The target was the tetracyclin repressor-like C-terminal domain-containing protein from Acinetobacter.

Target sequence: MKKIDLTNFEGTADRLGEQVFKQLIAPMLDEMKSQNPDSAKLFAFSILWLGLASYANQFEPEGAKKSINFTVDKFMSAFDEFNKRPS

Starting minibinder sequence: SNKNPIGDTPEDREGYSAYLDFLADLAILYLHEGENAGKKGTPEYREVFQEPIGKMERHVAELAELAKVSPKAANYHRNAEDSLAHARAELAQ

The two are predicted to dock like this:
Amino acid sequence: MKKIDLTNFEGTADRLGEQVFKQLIAPMLDEMKSQNPDSAKLFAFSILWLGLASYANQFEPEGAKKSINFTVDKFMSAFDEFNKRPS
Amino acid sequence: SNKNPIGDTPEDREGYSAYLDFLADLAILYLHEGENAGKKGTPEYREVFQEPIGKMERHVAELAELAKVSPKAANYHRNAEDSLAHARAELAQ
């Protein structure tokens, strides 16, 4: 597995997360998807779970729960709208 | 203490909500990129992103107003501006 070179990432912490996802995680997902779509789903799910744990552990449980629920609601609203687009 | 990531005031909550809307739109932008990867570099590709970018721009403007009264929203505003600038630069290529 390649080491991530953080010295080449610029900007805020949010921007670094975007870069890591697009430069490392996304290409791995694309490769797995072409070879075995079920592996791509499991990989994405694993990243989701560890992301939840890493985020939630920084707050008290009730605060983490409220934040995560709020985040999921916002994303799912946008995702529903995305899926209603005309083809 | 990091008891409440949302914050303590109505303006903190509004800022957090606007930032989450921005991040959701950013995530959807990524899905658009995947769907249209074969068109990259064409006018048709850039056309797909006009509406998503417009939504993100409106949330940045909302955050700019909330930044006047919420230090948390000011942080969100800076982060959103950085992400939006990168998205625009990437689409210009």
């Amino acid at each position: 597995m390649k080491k991530i070179d953080l010295t080449n990432f610029e900007g805020t912490a949010d921007r670094l997360g975007e870069q890591v996802f697009k430069q490392l995680i996304a290409p791995m997902l694309d490769e797995m998807k072409s070879q075995n779509p079920d592996s791509a789903k499991l990989f994405a799910f694993s990243i989701l779970w560890l992301g939840l744990a890493s985020y939630a552990n920084q707050f008290e449980p009730e605060g983490a729960k409220k934040s995560i629920n709020f985040t999921v609601d916002k994303f799912m609203s946008a995702f529903d709208e995305f899926n209603k687009r005309p083809s | 203490s990091n008891k409440n990531p949302i914050g303590d005031t109505p303006e903190d909550r509004e800022g957090y909500s606007a930032y989450l809307d921005f991040l959701a739109d950013l995530a959807i932008l990524y899905l658009h990129e995947g769907e249209n990867a074969g068109k990259k570099g064409t006018p048709e590709y850039r056309e797909v992103f006009q509406e998503p970018i417009g939504k993100m721009e409106r949330h940045v403007a909302e955050l700019a107003e909330l930044a006047k009264v919420s230090p948390k929203a000011a942080n969100y505003h800076r982060n959103a501006e950085d992400s939006l600038a990168h998205a625009r630069a990437e689409l210009a290529q």

All structures and outcomes here were computed predictions, untested by experiment.

## Round 1

Predicted affinity after the binder mutations K3R, Y30W and E33Y fell sharply. In the first helix, Y30 had rested against target F21 and A26, and E33 had formed a salt bridge with target K22, while loop residue K3 lay against target E60. The variant could not be placed reliably, leaving the cause unresolved.

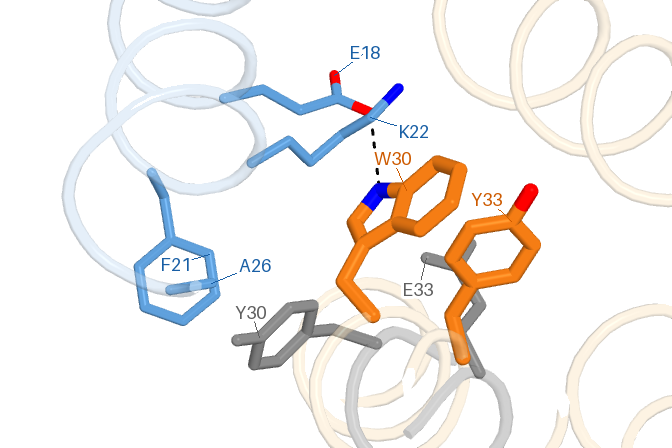
Binder Y30W and E33Y near target E18, F21, K22 and A26, with old side chains gray, new ones orange and target residues blue. Here and below, any dashes link polar atoms that lie close in one sampled model; the text follows the consensus of the predictions, so the two can differ.

## Round 2

For the L26I, A27E and D82N variant, modelled binding deteriorated greatly, and no dependable pose emerged. L26 had leaned on target E18, A27 had sat against target F75, and D82 had grazed target T12. Crowding a glutamate against an aromatic ring was a plausible, unisolated cause.

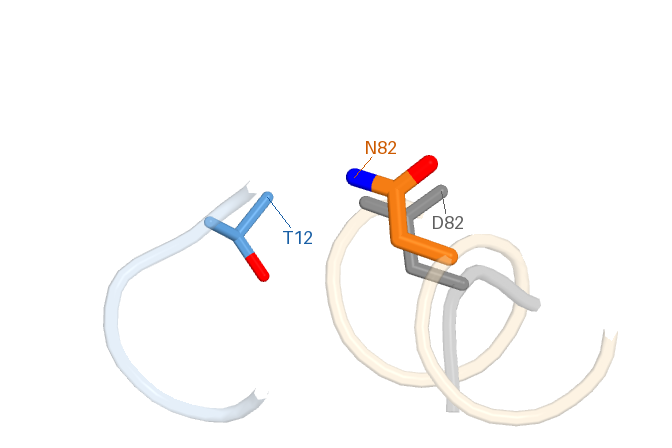
Binder D82N beside target T12.

## Round 3

The P5M, Y16W and L20E variant was predicted to bind far worse. M5 kept target F59 but lost G63, and W16 gave up the tyrosine's hydrogen bonds to target Y55 and S67. E20 hydrogen-bonded to target T71 but left F70, trading nonpolar cover for a charge that was probably costly to bury.

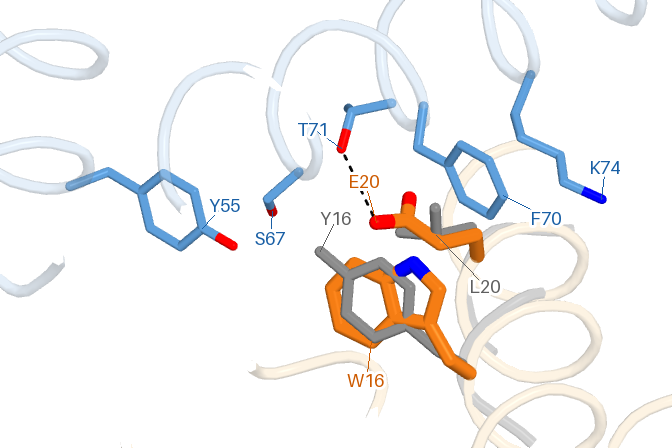
Binder L20E and Y16W among target Y55, S67, F70, T71 and K74.

## Round 4

Applied to the running best, N2S, H32F and N79Q disfavored predicted binding. S2 remained peripheral, and F32 met target F82 and R85 as histidine had. In the third helix, Q79 still touched target D14 but lost the hydrogen bond to it and the contact with T12. No single mutation could be blamed.

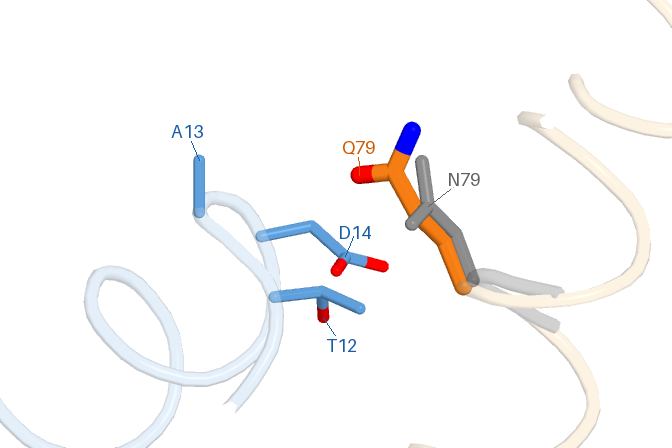
Binder N79Q beside target T12, A13 and D14.

## Round 5

Computed affinity after S17T was reduced. Both residues lay against target F70, but only serine hydrogen-bonded to target K74. Threonine's extra methyl group may have turned the hydroxyl away, suggesting little spare room at this first-helix position.

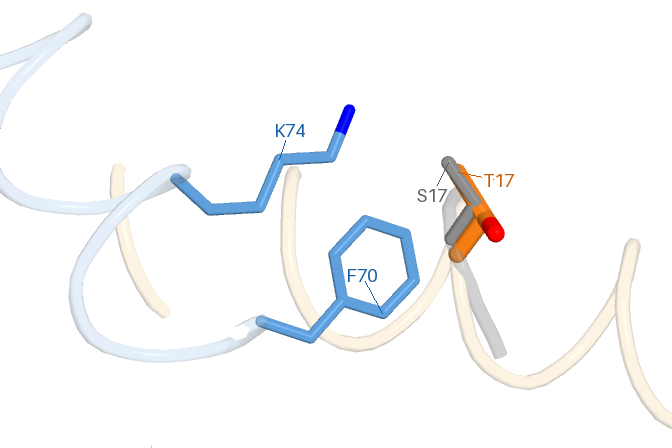
Binder S17T with target F70 and K74.

## Round 6

For the L23R variant, predicted binding improved. The leucine, in the first helix, had made no lasting contact. Arginine reached target D14 and E18 and formed salt bridges with both, its long, positive side chain apparently suiting this acidic patch. Binder D82 also gained hydrogen bonding to target T12. L23R entered the running best.

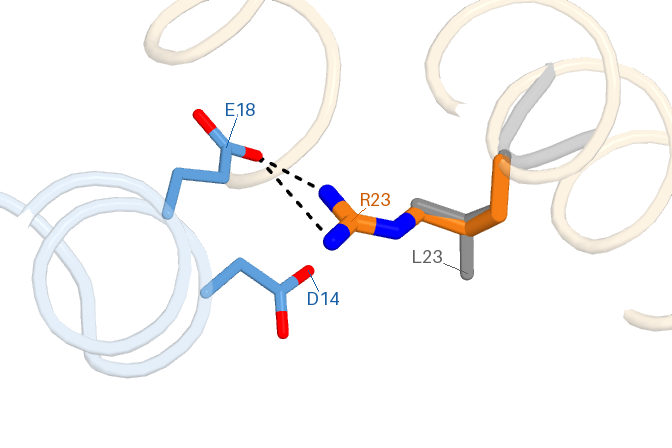
Binder L23R with target D14 and E18.

## Round 7

The L31I variant was expected to bind much more weakly. Leucine had nestled against target F79 and F82, whereas isoleucine held no steady contact, and neighboring binder H32 and E35 lost target R85. Isoleucine branches closer to the backbone, so shape seemed to matter beyond hydrophobicity.

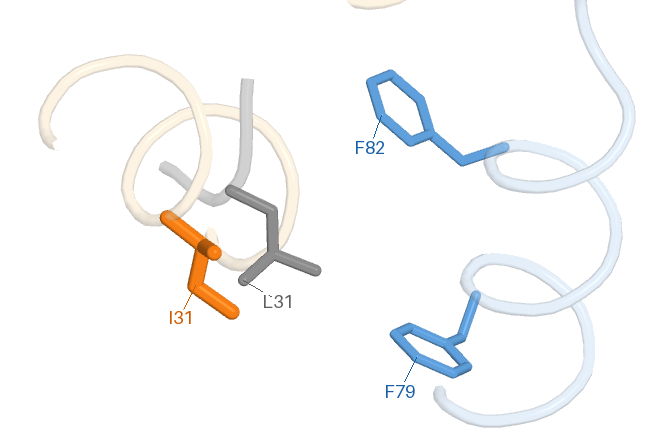
Binder L31I with target F79 and F82.

## Round 8

Applied to the running best, D21P strongly disfavored modelled binding and left no reliable pose. Aspartate had formed a salt bridge with target K74. Proline removed that charge and, lacking a backbone amide hydrogen, may also have distorted the first helix.

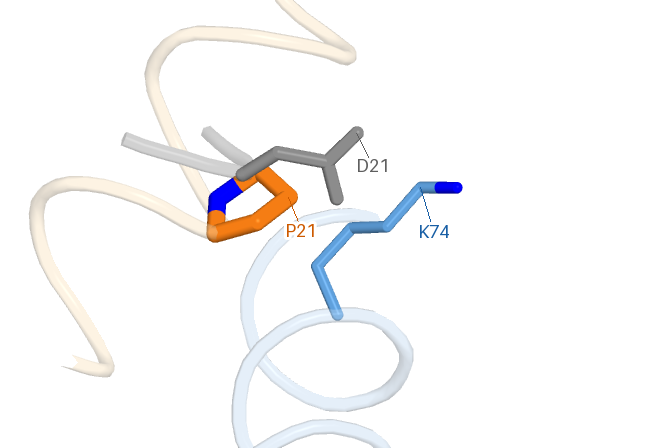
Binder D21P beside target K74.

## Round 9

Predicted affinity after S17Y, D21W and E33K dropped steeply, again without a trustworthy complex. S17 and D21 had both engaged target K74, and bulky aromatics probably fitted poorly in their place. E33K also put a positive charge where target K22 had found a negative partner.

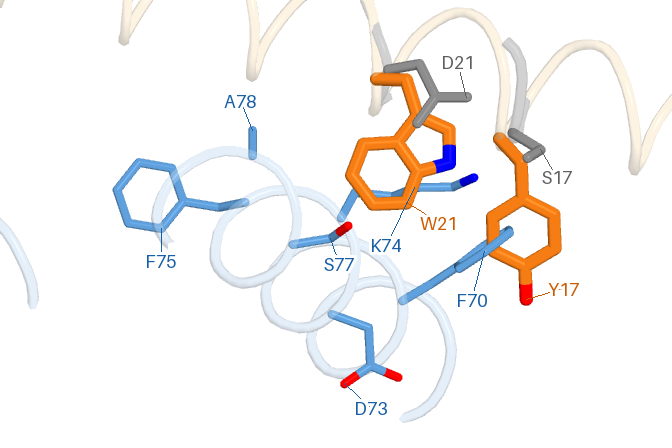
Binder S17Y and D21W, laid onto the earlier design's pose, near target F70, D73, K74, F75, S77 and A78.

## Round 10

For the K3R, I6L and E33I variant, computed binding deteriorated greatly. R3 only brushed target E60, and L6 shifted from target K66 and S67 to F70. I33 lost the salt bridge to target K22, and binder R23 lost its bridge to target D14, so the disturbance extended beyond the mutated sites.

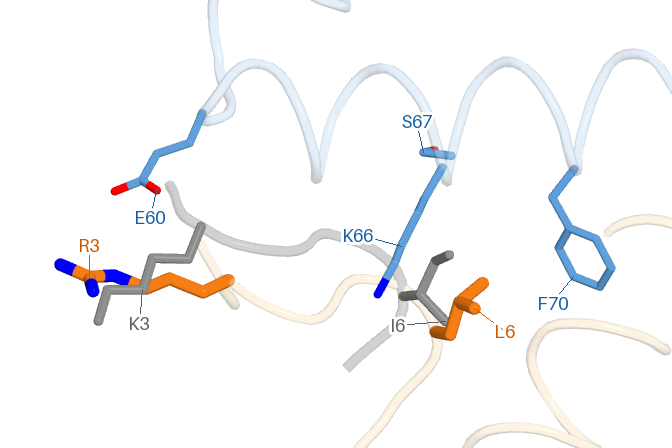
Binder I6L and K3R with target E60, K66, S67 and F70.

## Round 11

The K3E, Y19E and L20A variant was predicted to bind worse. E3 gained a backbone hydrogen bond with target E60 but brought like charges together. E19 replaced a hydrogen bond to target D14 with another likely repulsion. The smaller A20 kept target F70 and K74 but no longer reached T71.

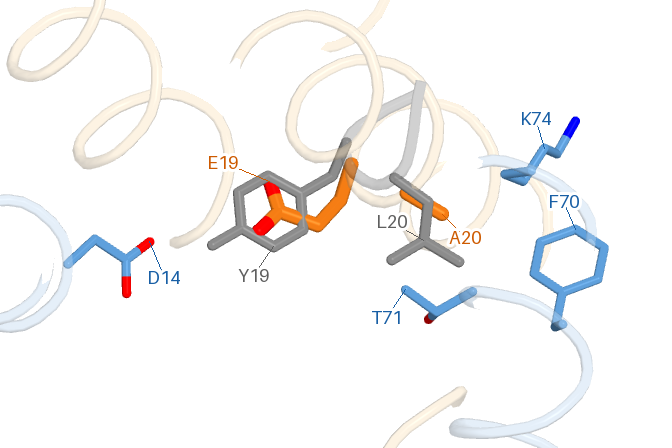
Binder L20A and Y19E with target D14, F70, T71 and K74.

## Round 12

Applied to the running best, K3L disfavored predicted binding. Leucine lay against target E60 just as lysine had, so the contacts did not explain the decline. A general attraction between the lysine and that acidic loop residue may have been lost.

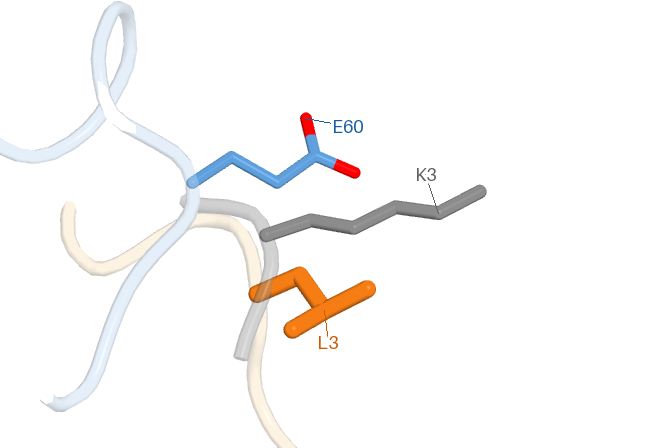
Binder K3L beside target E60.

## Round 13

Modelled affinity after I28A was greatly reduced. Isoleucine had fitted against target A78, F79 and F82, while alanine only skimmed F82. Binder A27 and L31 also lost target F75 and F79, respectively, suggesting that I28 seated this whole stretch of helix on the aromatic patch.

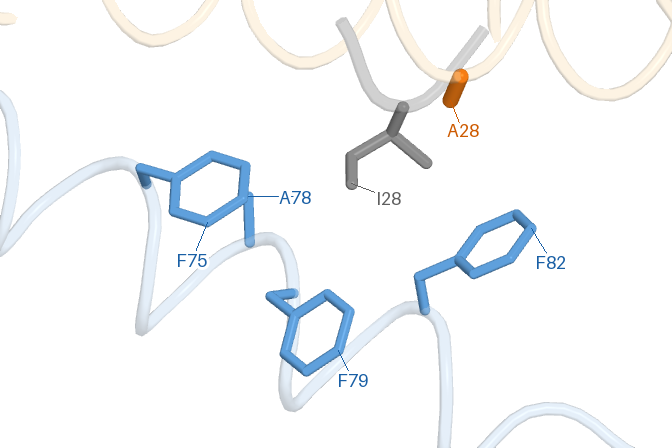
Binder I28A with target F75, A78, F79 and F82.

## Round 14

For the N4D, Y16F and P52Y variant, predicted binding improved. F16 stayed against target S67 and F70 without the tyrosine's hydrogen bonds, which therefore seemed dispensable. D4 grazed target F59 and G63. In the second helix, Y52 reached target F82, and neighboring E51 took over from E35 in pairing with target R85. All three mutations were carried forward, their separate contributions unknown.

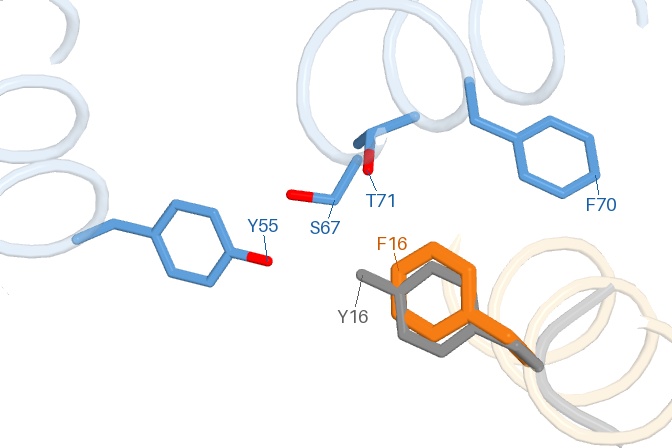
Binder Y16F with target Y55, S67, F70 and T71.

## Round 15

The I6E, L20F and E33D variant was expected to bind far worse. E6 gained a salt bridge with target K66 but lost S67. F20 retained only target T71, perhaps fitting poorly where leucine had also met F70 and K74. D33, shorter than glutamate, no longer reached target K22.

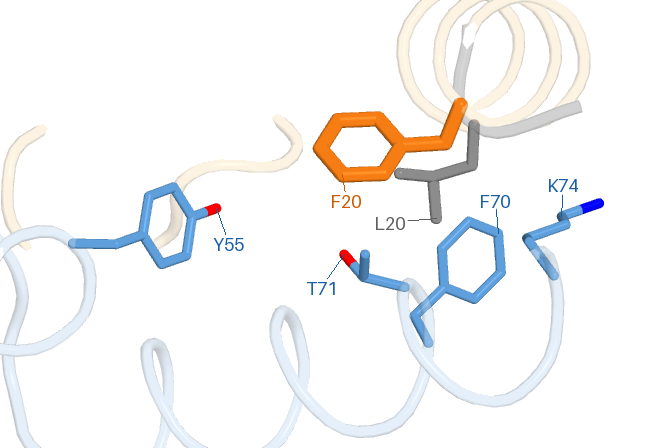
Binder L20F with target Y55, F70, T71 and K74.

## Round 16

Applied to the running best, P5S, A24D and E33D strongly disfavored computed binding. S5 hydrogen-bonded to target Y55 but lost G63 and S67. D24 pressed against target F75 and hydrogen-bonded to its backbone, while binder A27 lost contact with it. D33 again missed target K22. The new hydrogen bonds apparently could not offset these losses.

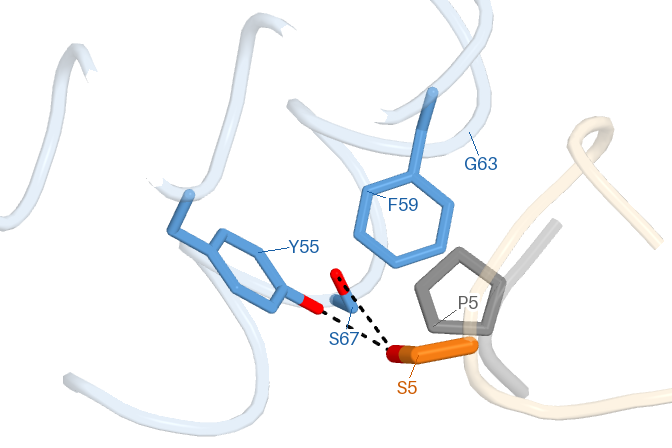
Binder P5S with target Y55, F59, G63 and S67.

## Round 17

Predicted affinity after G34K, E35R and N79Q improved. K34 formed a salt bridge with target D30, where glycine had offered no contact. R35 gave up glutamate's bridge to target K33 but lay against target F82 and hydrogen-bonded to N83. Q79 kept target T12 and D14 and added a hydrogen bond to the D14 backbone. All three were retained, although N79Q had also appeared in the weaker variant of round 4 and could not be credited separately.

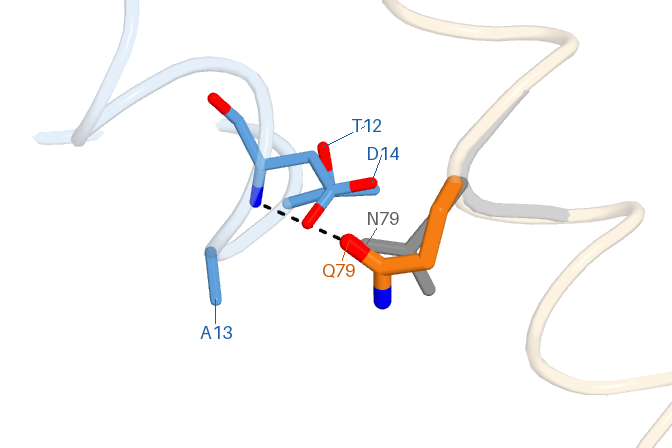
Binder N79Q with target T12, A13 and D14.

## The resulting design

The best design carried N4D, Y16F, L23R, G34K, E35R, P52Y and N79Q. It had a confidently modelled interface and was predicted to bind far better than the start, although Y52 no longer showed a steady target contact.

Final sequence: SNKDPIGDTPEDREGFSAYLDFRADLAILYLHEKRNAGKKGTPEYREVFQEYIGKMERHVAELAELAKVSPKAANYHRQAEDSLAHARAELAQ

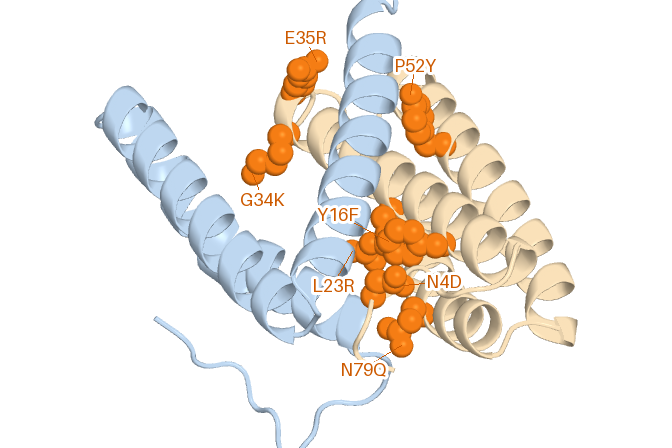
The final complex, with the target pale blue, the binder pale orange and side chains differing from the start as orange spheres.

## What the predictions favored

The predictions favored a first helix with closely fitted nonpolar side chains: binder F16 and L20 against target F70, a small A27 against F75, and I28 and L31 against the patch around F79 and F82. Shrinking I28 or changing the branching of L31 was enough to weaken predicted binding greatly. Variants with charged, smaller or larger residues at position 20 also fared worse, though each carried other mutations.

Around this core, the predictions favored complementary polar groups: a small hydroxyl at binder position 17 and an acid at 21 for target K74, arginine at 23 for target D14 and E18, and lysine at 3 near target E60. The best design also paired binder K34 with target D30, and binder E51 and K55 with target R85 and E81. Every variant replacing binder E33 fared far worse, but none isolated it, and its bridge to target K22 was absent from the final model.

The changes to avoid appeared to be proline within the binding helix, added bulk at position 17, acids facing target D14 or E60, and charges pushed against the aromatic surfaces of target F70 and F75.